Biochemist: The target is the dual specificity phosphatase of Acanthamoeba castellanii medusavirus.

Target sequence: MADCIADLVAPGLYLGNIKALAALVSCESEEQSSWCVVSVLDDIDRHGLQMPRYVHGHHHITIRDAPGDDLSRHFAHAHEFIKKSLEQDKTVLVHCMAGISRSASIVAAHLMLERKIGRDEALAIVKRARPIAGPNHGFRKQLKELEGLIFAK

Starting minibinder: SKEELFEILMKLDDEVNKEGDKDYDKVEKQEPLMHQLKMYLTLYRKGDEKAKKKLFKVIDKIEEAVKEVEDESKPYAEAVLKYLKYMRKILKQ

This is the structural model for those sequences.
Amino acid sequence: MADCIADLVAPGLYLGNIKALAALVSCESEEQSSWCVVSVLDDIDRHGLQMPRYVHGHHHITIRDAPGDDLSRHFAHAHEFIKKSLEQDKTVLVHCMAGISRSASIVAAHLMLERKIGRDEALAIVKRARPIAGPNHGFRKQLKELEGLIFAK
Amino acid sequence: SKEELFEILMKLDDEVNKEGDKDYDKVEKQEPLMHQLKMYLTLYRKGDEKAKKKLFKVIDKIEEAVKEVEDESKPYAEAVLKYLKYMRKILKQ
């Protein structure tokens, strides 16, 4: 089991696992208010976990870590949430259960949209910050499709 | 060094991902083993010396998996075996 609960991917932007969420839950309300959270969890995990009640904003994505699930329908809204949160000087945690596939895909999509870079460049940034990160093969395909949309003219 | 191990792991991960982009069925057995390899190497870098034994065990499993690939995937298997050989050499230092 990976012990690295969260890693800094870009200024103010963290990629983490469920222990990172749990650490935030344990913070006092004033400290929580400096954070925004993107949770990428399946339905069972979402309803079985304690959420940080005092964060400035919390964007929830309900999805399994399964190649057939469509994460891409969430890329634009997640990106806008992250972008807005960072513009408001909040620290952003993007997490799933393991911090490997679902949350890494969302962070990669944000980097692609924000910096106008391709999938592999975005994933290299993510993996350099958090070496265990790696989207499943379906999410890799969805990120490649996003790349095509970004660079279409 | 442990940093050398991570650099080799990243190159190995790239090889598996590139082959999987072509045809996931060719890497289906290796993908979960790659996740285990990444996990144990992360622990080993953080000072968990018990992870070293786990690393050797996962390396053995990946070797077994790639020896079963079809002829059309032999260049992929050879690249994986090369990187695993380098990882073993560094781990034994």
């Amino acid at each position: 089991m990976a012990d690295c609960i969260a890693d800094l991917v870009a200024p103010g932007l963290y990629l983490g696992n469920i222990k990172a969420l749990a650490a935030l839950v344990s913070c006092e309300s004033e400290e929580q208010s400096s954070w925004c959270v993107v949770s990428v969890l399946d339905d069972i995990d979402r309803h079985g976990l304690q959420m940080p009640r005092y964060v400035h904003g919390h964007h929830h994505i309900t999805i399994r870590d399964a190649p057939g699930d469509d994460l891409s329908r969430h890329f634009a809204h997640a990106h806008e949430f992250i972008k807005k949160s960072l513009e408001q000087d909040k620290t952003v945690l993007v997490h799933c259960m393991a911090g490997i596939s679902r949350s890494a895909s969302i962070v990669a999509a944000h980097l692609m949209l924000e910096r106008k870079i391709g999938r592999d460049e975005a994933l290299a940034i993510v993996k350099r910050a958090r070496p265990i990160a790696g989207p499943n093969h379906g999410f890799r395909k969805q990120l490649k499709e996003l790349e095509g949309l970004i660079f279409a003219k | 060094s442990k940093e050398e191990l991570f650099e080799i792991l990243m190159k190995l991960d790239d090889e598996v991902n590139k082959e999987g982009d072509k045809d996931y069925d060719k890497v289906e057995k290796q993908e979960p083993l790659m996740h285990q390899l990444k996990m144990y190497l992360t622990l080993y870098r953080k000072g968990d010396e018990k992870a070293k034994k786990k690393l050797f065990k996962v390396i053995d499993k990946i070797e077994e998996a790639v020896k079963e690939v079809e002829d059309e995937s032999k260049p992929y298997a050879e690249a994986v075996l090369k990187y695993l050989k380098y990882m073993r050499k560094i781990l034994k230092q």

Structural biologist: Every structure and binding outcome here comes from computation, with nothing measured.

Biochemist: The first variant has Met39→Ile and Leu43→Ala in the binder's second helix. Met39 grazes the target's Ile132, while Leu43 makes no steady contact. These would impair recognition of the target. True?

Structural biologist: Not true; predicted recognition improves, making this the current lead. Ile39 brushes the target's Ile100, and the pose shifts. The binder's Met10 now meets Lys127, His35 meets Ile100, and Lys38 hydrogen-bonds to the Ile132 backbone, though Phe6 leaves Pro131. That repositioning may explain the gain.

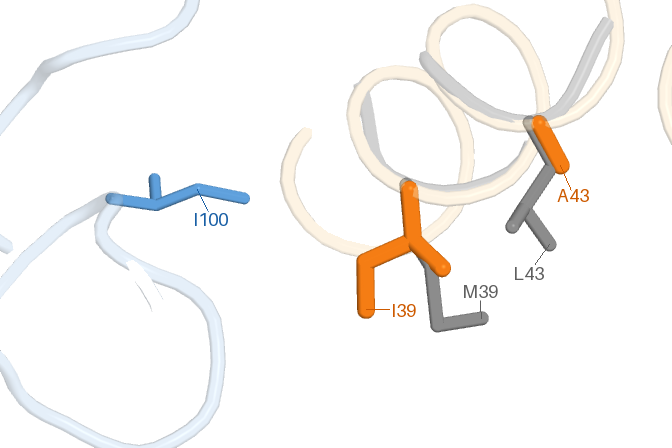
Met39→Ile and Leu43→Ala near the target's Ile100, with the old binder overlaid on the new pose; old side chains are gray, new ones orange and target residues blue. Each close-up shows one of several predicted models, with close polar atoms joined by dashes; the discussion ignores those that don't recur across predictions.

Biochemist: Next come Met10→Arg, Asp21→Gln and Glu31→Asn. Met10 lies against the target's Lys127 and Pro131, and Asp21 forms salt bridges with Arg119 and Arg140. Glu31 touches Asn136 and His137, hydrogen-bonding to the latter's backbone. True or false: this outperforms the current lead.

Structural biologist: False, it is predicted to underperform badly, with no reliable pose. Removing two acids and adding arginine beside a lysine probably suits this basic surface poorly.

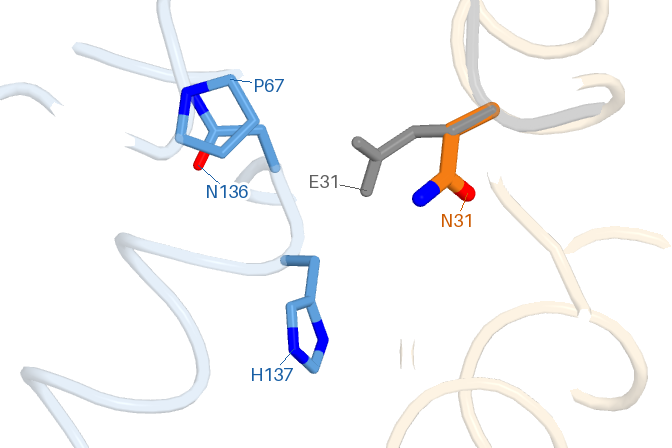
Glu31→Asn, overlaid on the earlier pose, with the target's Pro67, Asn136 and His137.

Biochemist: Explain what Tyr24→Leu with Glu31→Lys does to binding. Both original residues touch the target's His137.

Structural biologist: The pair severely impairs predicted binding, and no convincing complex emerges. Lysine cannot accept a backbone hydrogen bond as glutamate can, which may matter, but its effect isn't isolated.

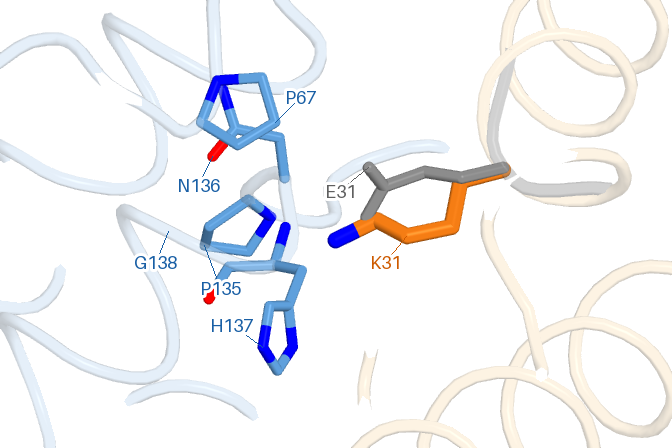
Glu31→Lys, overlaid on the earlier pose, with the target's Pro67, Asn136 and His137.

Biochemist: Can Glu31→Lys, Lys38→Pro and Ile39→Val be regarded as beneficial? Glu31 holds the target's His137, Lys38 contacts Ile100 and Ile132, and Ile39 skims Ile100.

Structural biologist: No, they are predicted to be detrimental, and the pose is uncertain. Besides the charge reversal at 31, proline could distort the second helix.

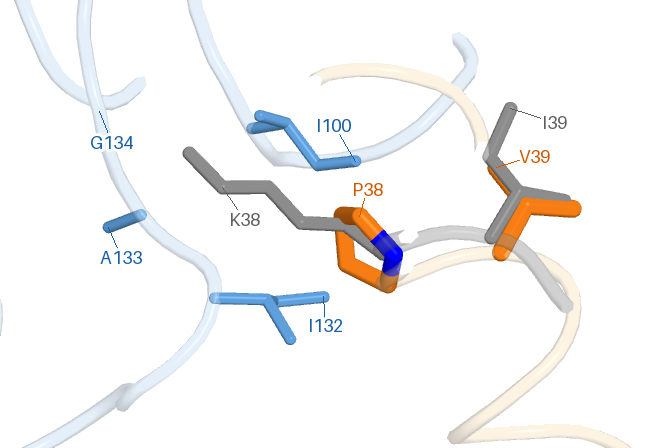
Lys38→Pro and Ile39→Val, overlaid on the earlier pose, with the target's Ile100 and Ile132.

Biochemist: Weaker or stronger: the binder with Thr42→Ala? That second-helix threonine only grazes the target's Ile132.

Structural biologist: Much weaker in the prediction, with no dependable pose. Such a light contact doesn't explain so large a loss.

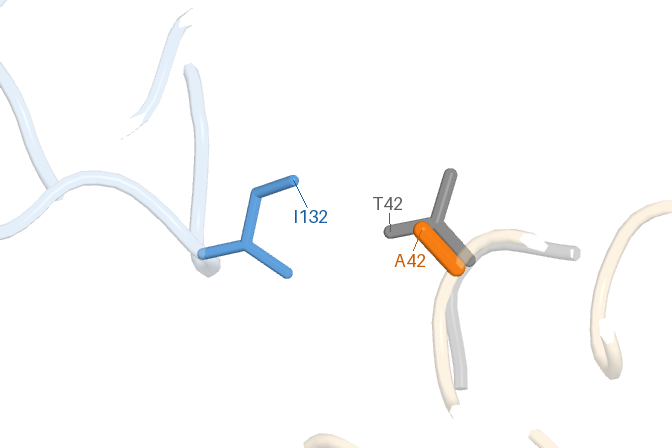
Thr42→Ala beside the target's Ile132.

Biochemist: In the first helix, Asn17 rests on the target's Arg140, and Asp21 pairs with Arg119 and Arg140. Asn17→Gln with Asp21→Gln would impair recognition. True?

Structural biologist: True, predicted recognition is greatly impaired, leaving the placement unresolved. Neutral glutamine cannot form Asp21's salt bridges, a plausible cause, though position 17 may contribute.

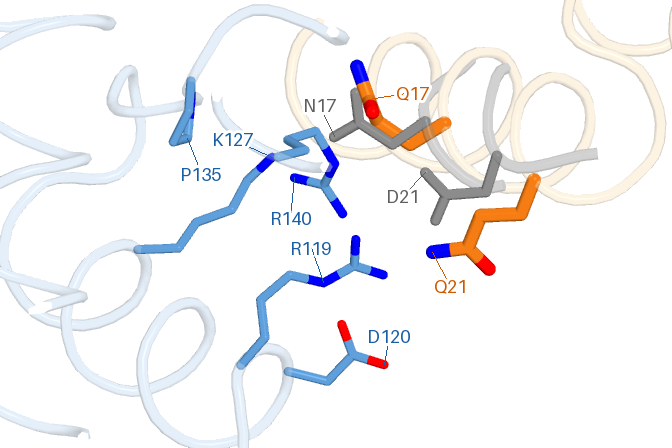
Asp21→Gln and Asn17→Gln with the target's Arg119, Lys127 and Arg140.

Biochemist: Phe6 sits against the target's Ile132, and Asn17 against Arg140. True or false: Phe6→Gly with Asn17→Ile outperforms the current lead.

Structural biologist: False, it is expected to fall far short, and no clear pose forms. Glycine removes a hydrophobic contact and tends to loosen helices, although isoleucine could share the responsibility.

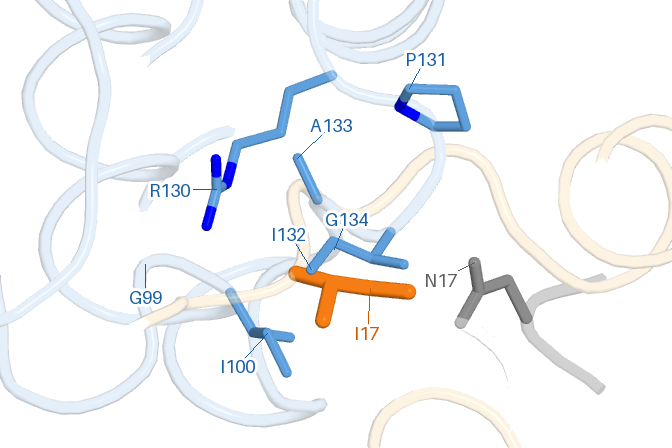
Asn17→Ile, overlaid on the earlier pose, with the target's Ile100, Pro131 and Ile132.

Biochemist: Explain what Met10→Thr does. This first-helix methionine leans on the target's Lys127 and Pro131.

Structural biologist: It greatly enhances predicted binding and becomes the current lead. Thr10 touches those residues only lightly, while the binder's Phe6 regains Pro131 and Leu9 reaches Ile132. The smaller side chain probably lets its hydrophobic neighbors settle onto that loop.

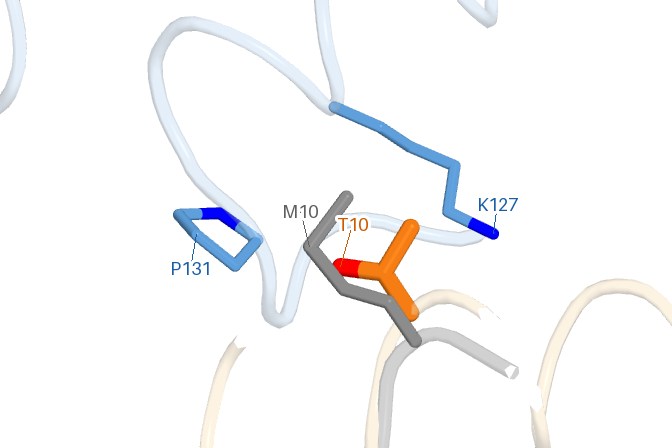
Met10→Thr with the target's Lys127 and Pro131.

Biochemist: Can Gln30→Leu with His35→Lys be considered beneficial? Both are in the second helix, where Gln30 has no lasting target contact and His35 rests on the target's Ile100.

Structural biologist: Yes, the predicted effect is beneficial, and both are carried forward. Leu30 stays off the target, while Lys35 forms a salt bridge with its Asp65. That pairing likely outweighs having the target's positive Arg102 nearby, though the substitutions aren't separated.

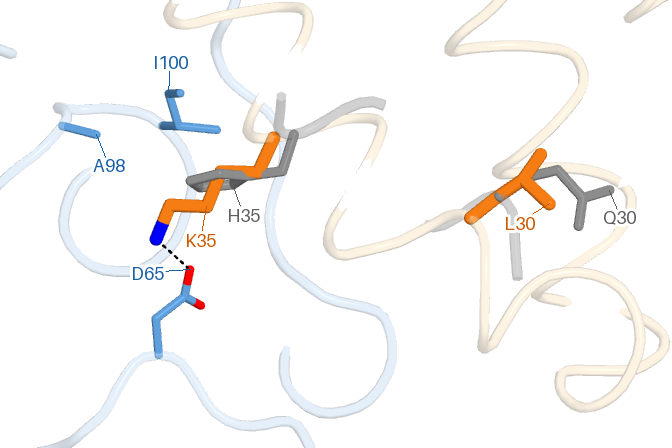
His35→Lys and Gln30→Leu with the target's Asp65, Ala98 and Ile100.

Biochemist: Weaker or stronger with Glu31→Asp and Glu64→Lys? Glu31 contacts the target's Asn136 and the His137 backbone; Glu64, in the third helix, has no steady partner.

Structural biologist: Neither; predicted binding is about the same, so the current lead stays. Asp31 keeps those contacts and adds packing and another hydrogen bond with His137, while Lys64 remains uninvolved. A shorter acid seems to do the same job.

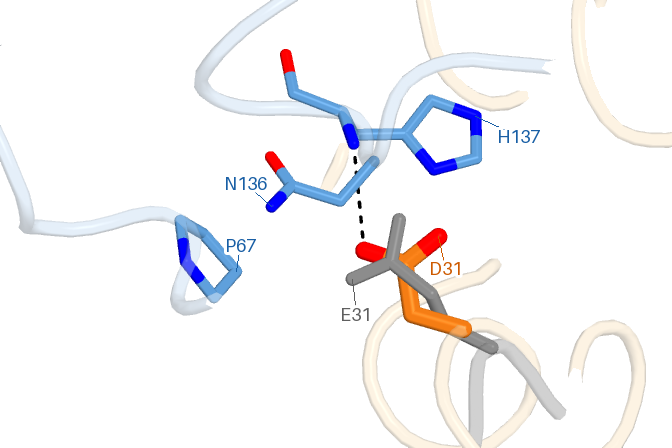
Glu31→Asp with the target's Pro67, Asn136 and His137.

Biochemist: Now Glu31→Arg, again at the target's Asn136 and His137, comes with Arg45→His, where the arginine has no stable target contact. This would impair recognition. True?

Structural biologist: True, predicted recognition drops sharply, without a trustworthy pose. Every variant lacking an acid at 31 has lost ground, suggesting that the carboxylate matters, though each carries other substitutions.

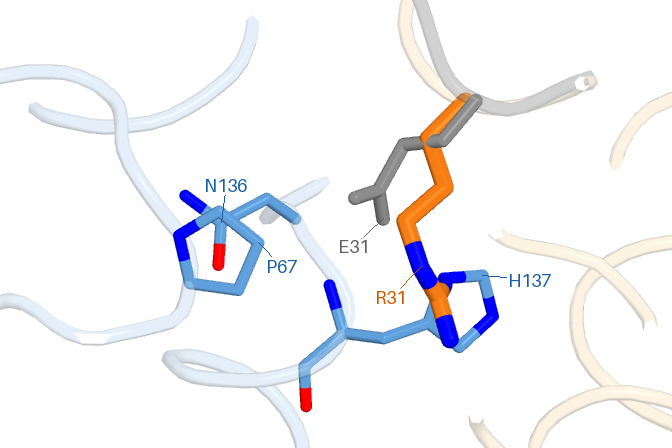
Glu31→Arg, overlaid on the earlier pose, with the target's Pro67, Asn136 and His137.

Biochemist: Take Glu31→Asp at that same site, plus Tyr83→Glu and Tyr86→Glu. Neither fourth-helix tyrosine steadily touches the target. True or false: this outperforms the current lead.

Structural biologist: False, the two roughly tie in the prediction, and the lead is kept. Asp31 again bonds to the target's His137, and the new glutamates find no partner. The binder's Val16 backbone and Asn17 gain hydrogen bonds to His137, and Tyr24 meets Pro67. However, Phe6 loses Ile132 and Asp14 loses its salt bridge to Lys127, so the changes may cancel.

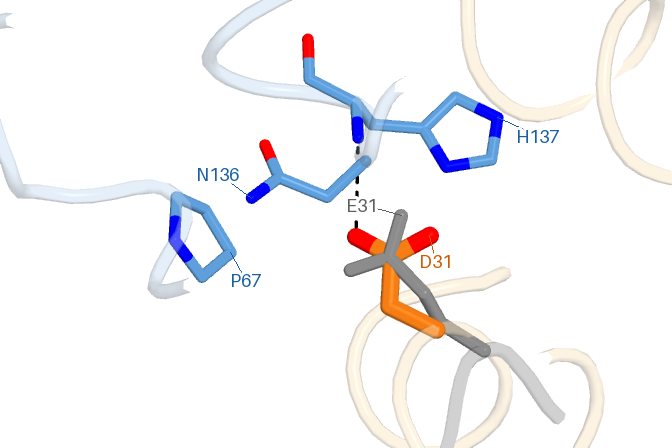
Glu31→Asp beside the target's Pro67, Asn136 and His137.

Biochemist: Explain what Lys35→Glu does, given that Lys35 pairs with the target's Asp65 and lies near its Arg102.

Structural biologist: It strongly impairs predicted binding. Glu35 puts a negative charge beside Asp65, and a new contact between the binder's Thr42 and the target's Cys4 doesn't compensate. As the only substitution, it suggests that attraction turning into repulsion is the cause.

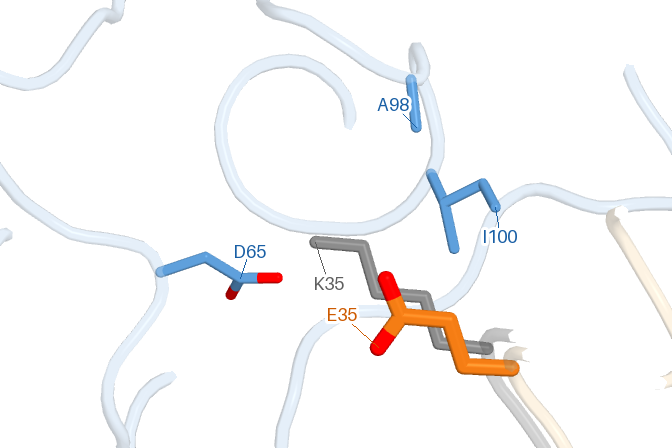
Lys35→Glu with the target's Asp65, Ala98 and Ile100.

Biochemist: Can Phe6→Tyr, Asp14→Lys and Glu31→Asp be regarded as beneficial? Phe6 contacts the target's Ile132, Asp14 pairs with Lys127, and Glu31 meets Asn136 and His137.

Structural biologist: No, they are predicted to be highly detrimental. Tyr6 barely reaches Ile132, Lys14 has no steady partner, and the binder's Lys38 ends up near the like-charged Lys127. Asp31 holds His137, and Val16 and Tyr24 gain contacts as before. Since Asp31 is tolerated elsewhere, positions 6 and 14 are the likelier causes.

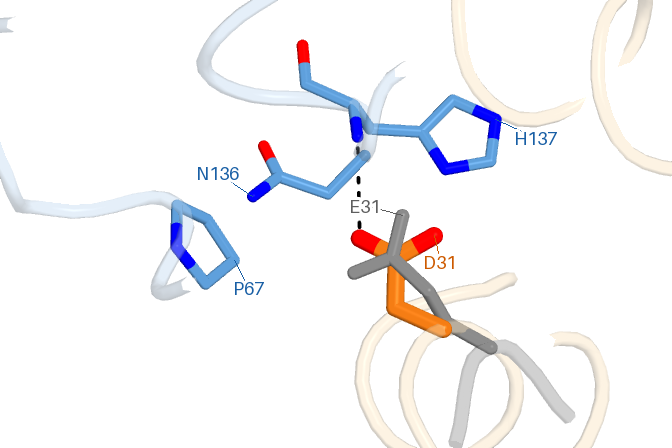
Glu31→Asp near the target's Pro67, Asn136 and His137.

Biochemist: Weaker or stronger with Lys38→Phe? The lysine lies against the target's Ile100 and Ile132 and hydrogen-bonds to the Ile132 backbone.

Structural biologist: Far weaker by prediction, with no credible pose. Despite the hydrophobic surroundings, a rigid ring may not fit where a slender, flexible chain does, and it lacks lysine's hydrogen-bonding tip.

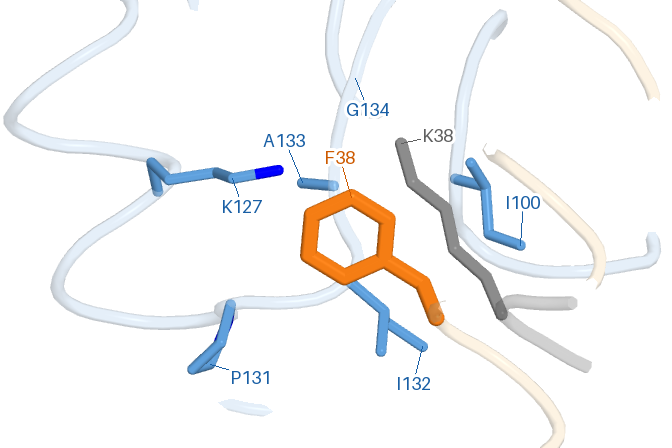
Lys38→Phe, overlaid on the earlier pose, with the target's Ile100, Lys127 and Ile132.

Biochemist: Asn17 touches the target's Arg140, Tyr24 touches His137, and Thr42 grazes Ile132. Asn17→Tyr, Tyr24→Val and Thr42→Ala together would impair recognition. True?

Structural biologist: Not true; predicted recognition improves, and all three are kept. Tyr17 spans His137 and Arg140, Val24 still meets His137, and Ala42 contacts Cys4, although the binder's Lys38 loses its hydrogen bond to the Ile132 backbone. Tyrosine's broad ring may drive the gain, but it isn't isolated. Thr42→Ala alone did badly in an earlier background, so its effect apparently depends on context.

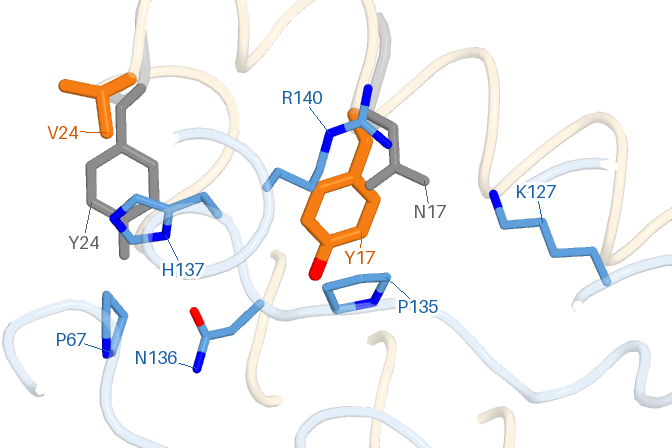
Asn17→Tyr and Tyr24→Val with the target's Pro67, His137 and Arg140.

Biochemist: Which design is best overall?

Structural biologist: That last variant, which has a confidently modelled interface and is predicted to bind far better than the start.

Final sequence: SKEELFEILTKLDDEVYKEGDKDVDKVEKLEPLMKQLKIYLAAYRKGDEKAKKKLFKVIDKIEEAVKEVEDESKPYAEAVLKYLKYMRKILKQ

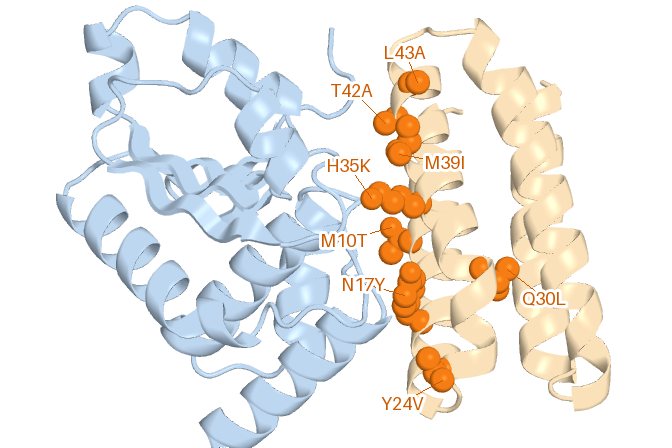
The final complex, with the target pale blue, the binder pale orange and side chains that differ from the start as orange spheres.

Biochemist: What does this target want from a binder?

Structural biologist: The predictions favor matched charges around a hydrophobic loop. The binder's Asp13 and Asp14 face the target's Lys127, Asp21 faces Arg119 and Arg140, and Lys35 faces Asp65. Phe6 and Leu9 cover the loop at Pro131 and Ile132, helped by a small threonine at 10, while the flexible Lys38 lies against Ile100 and Ile132. Around the target's His137, they favor either acid at binder position 31, with Tyr17, Val24 and Val27 packing alongside.

They disfavor an acid at 35 and phenylalanine at 38, each shown by a single substitution. Less certainly, because other changes came along, they argue against losing the acids at 14, 21 or 31, replacing Phe6, or putting arginine at 10 or proline at 38.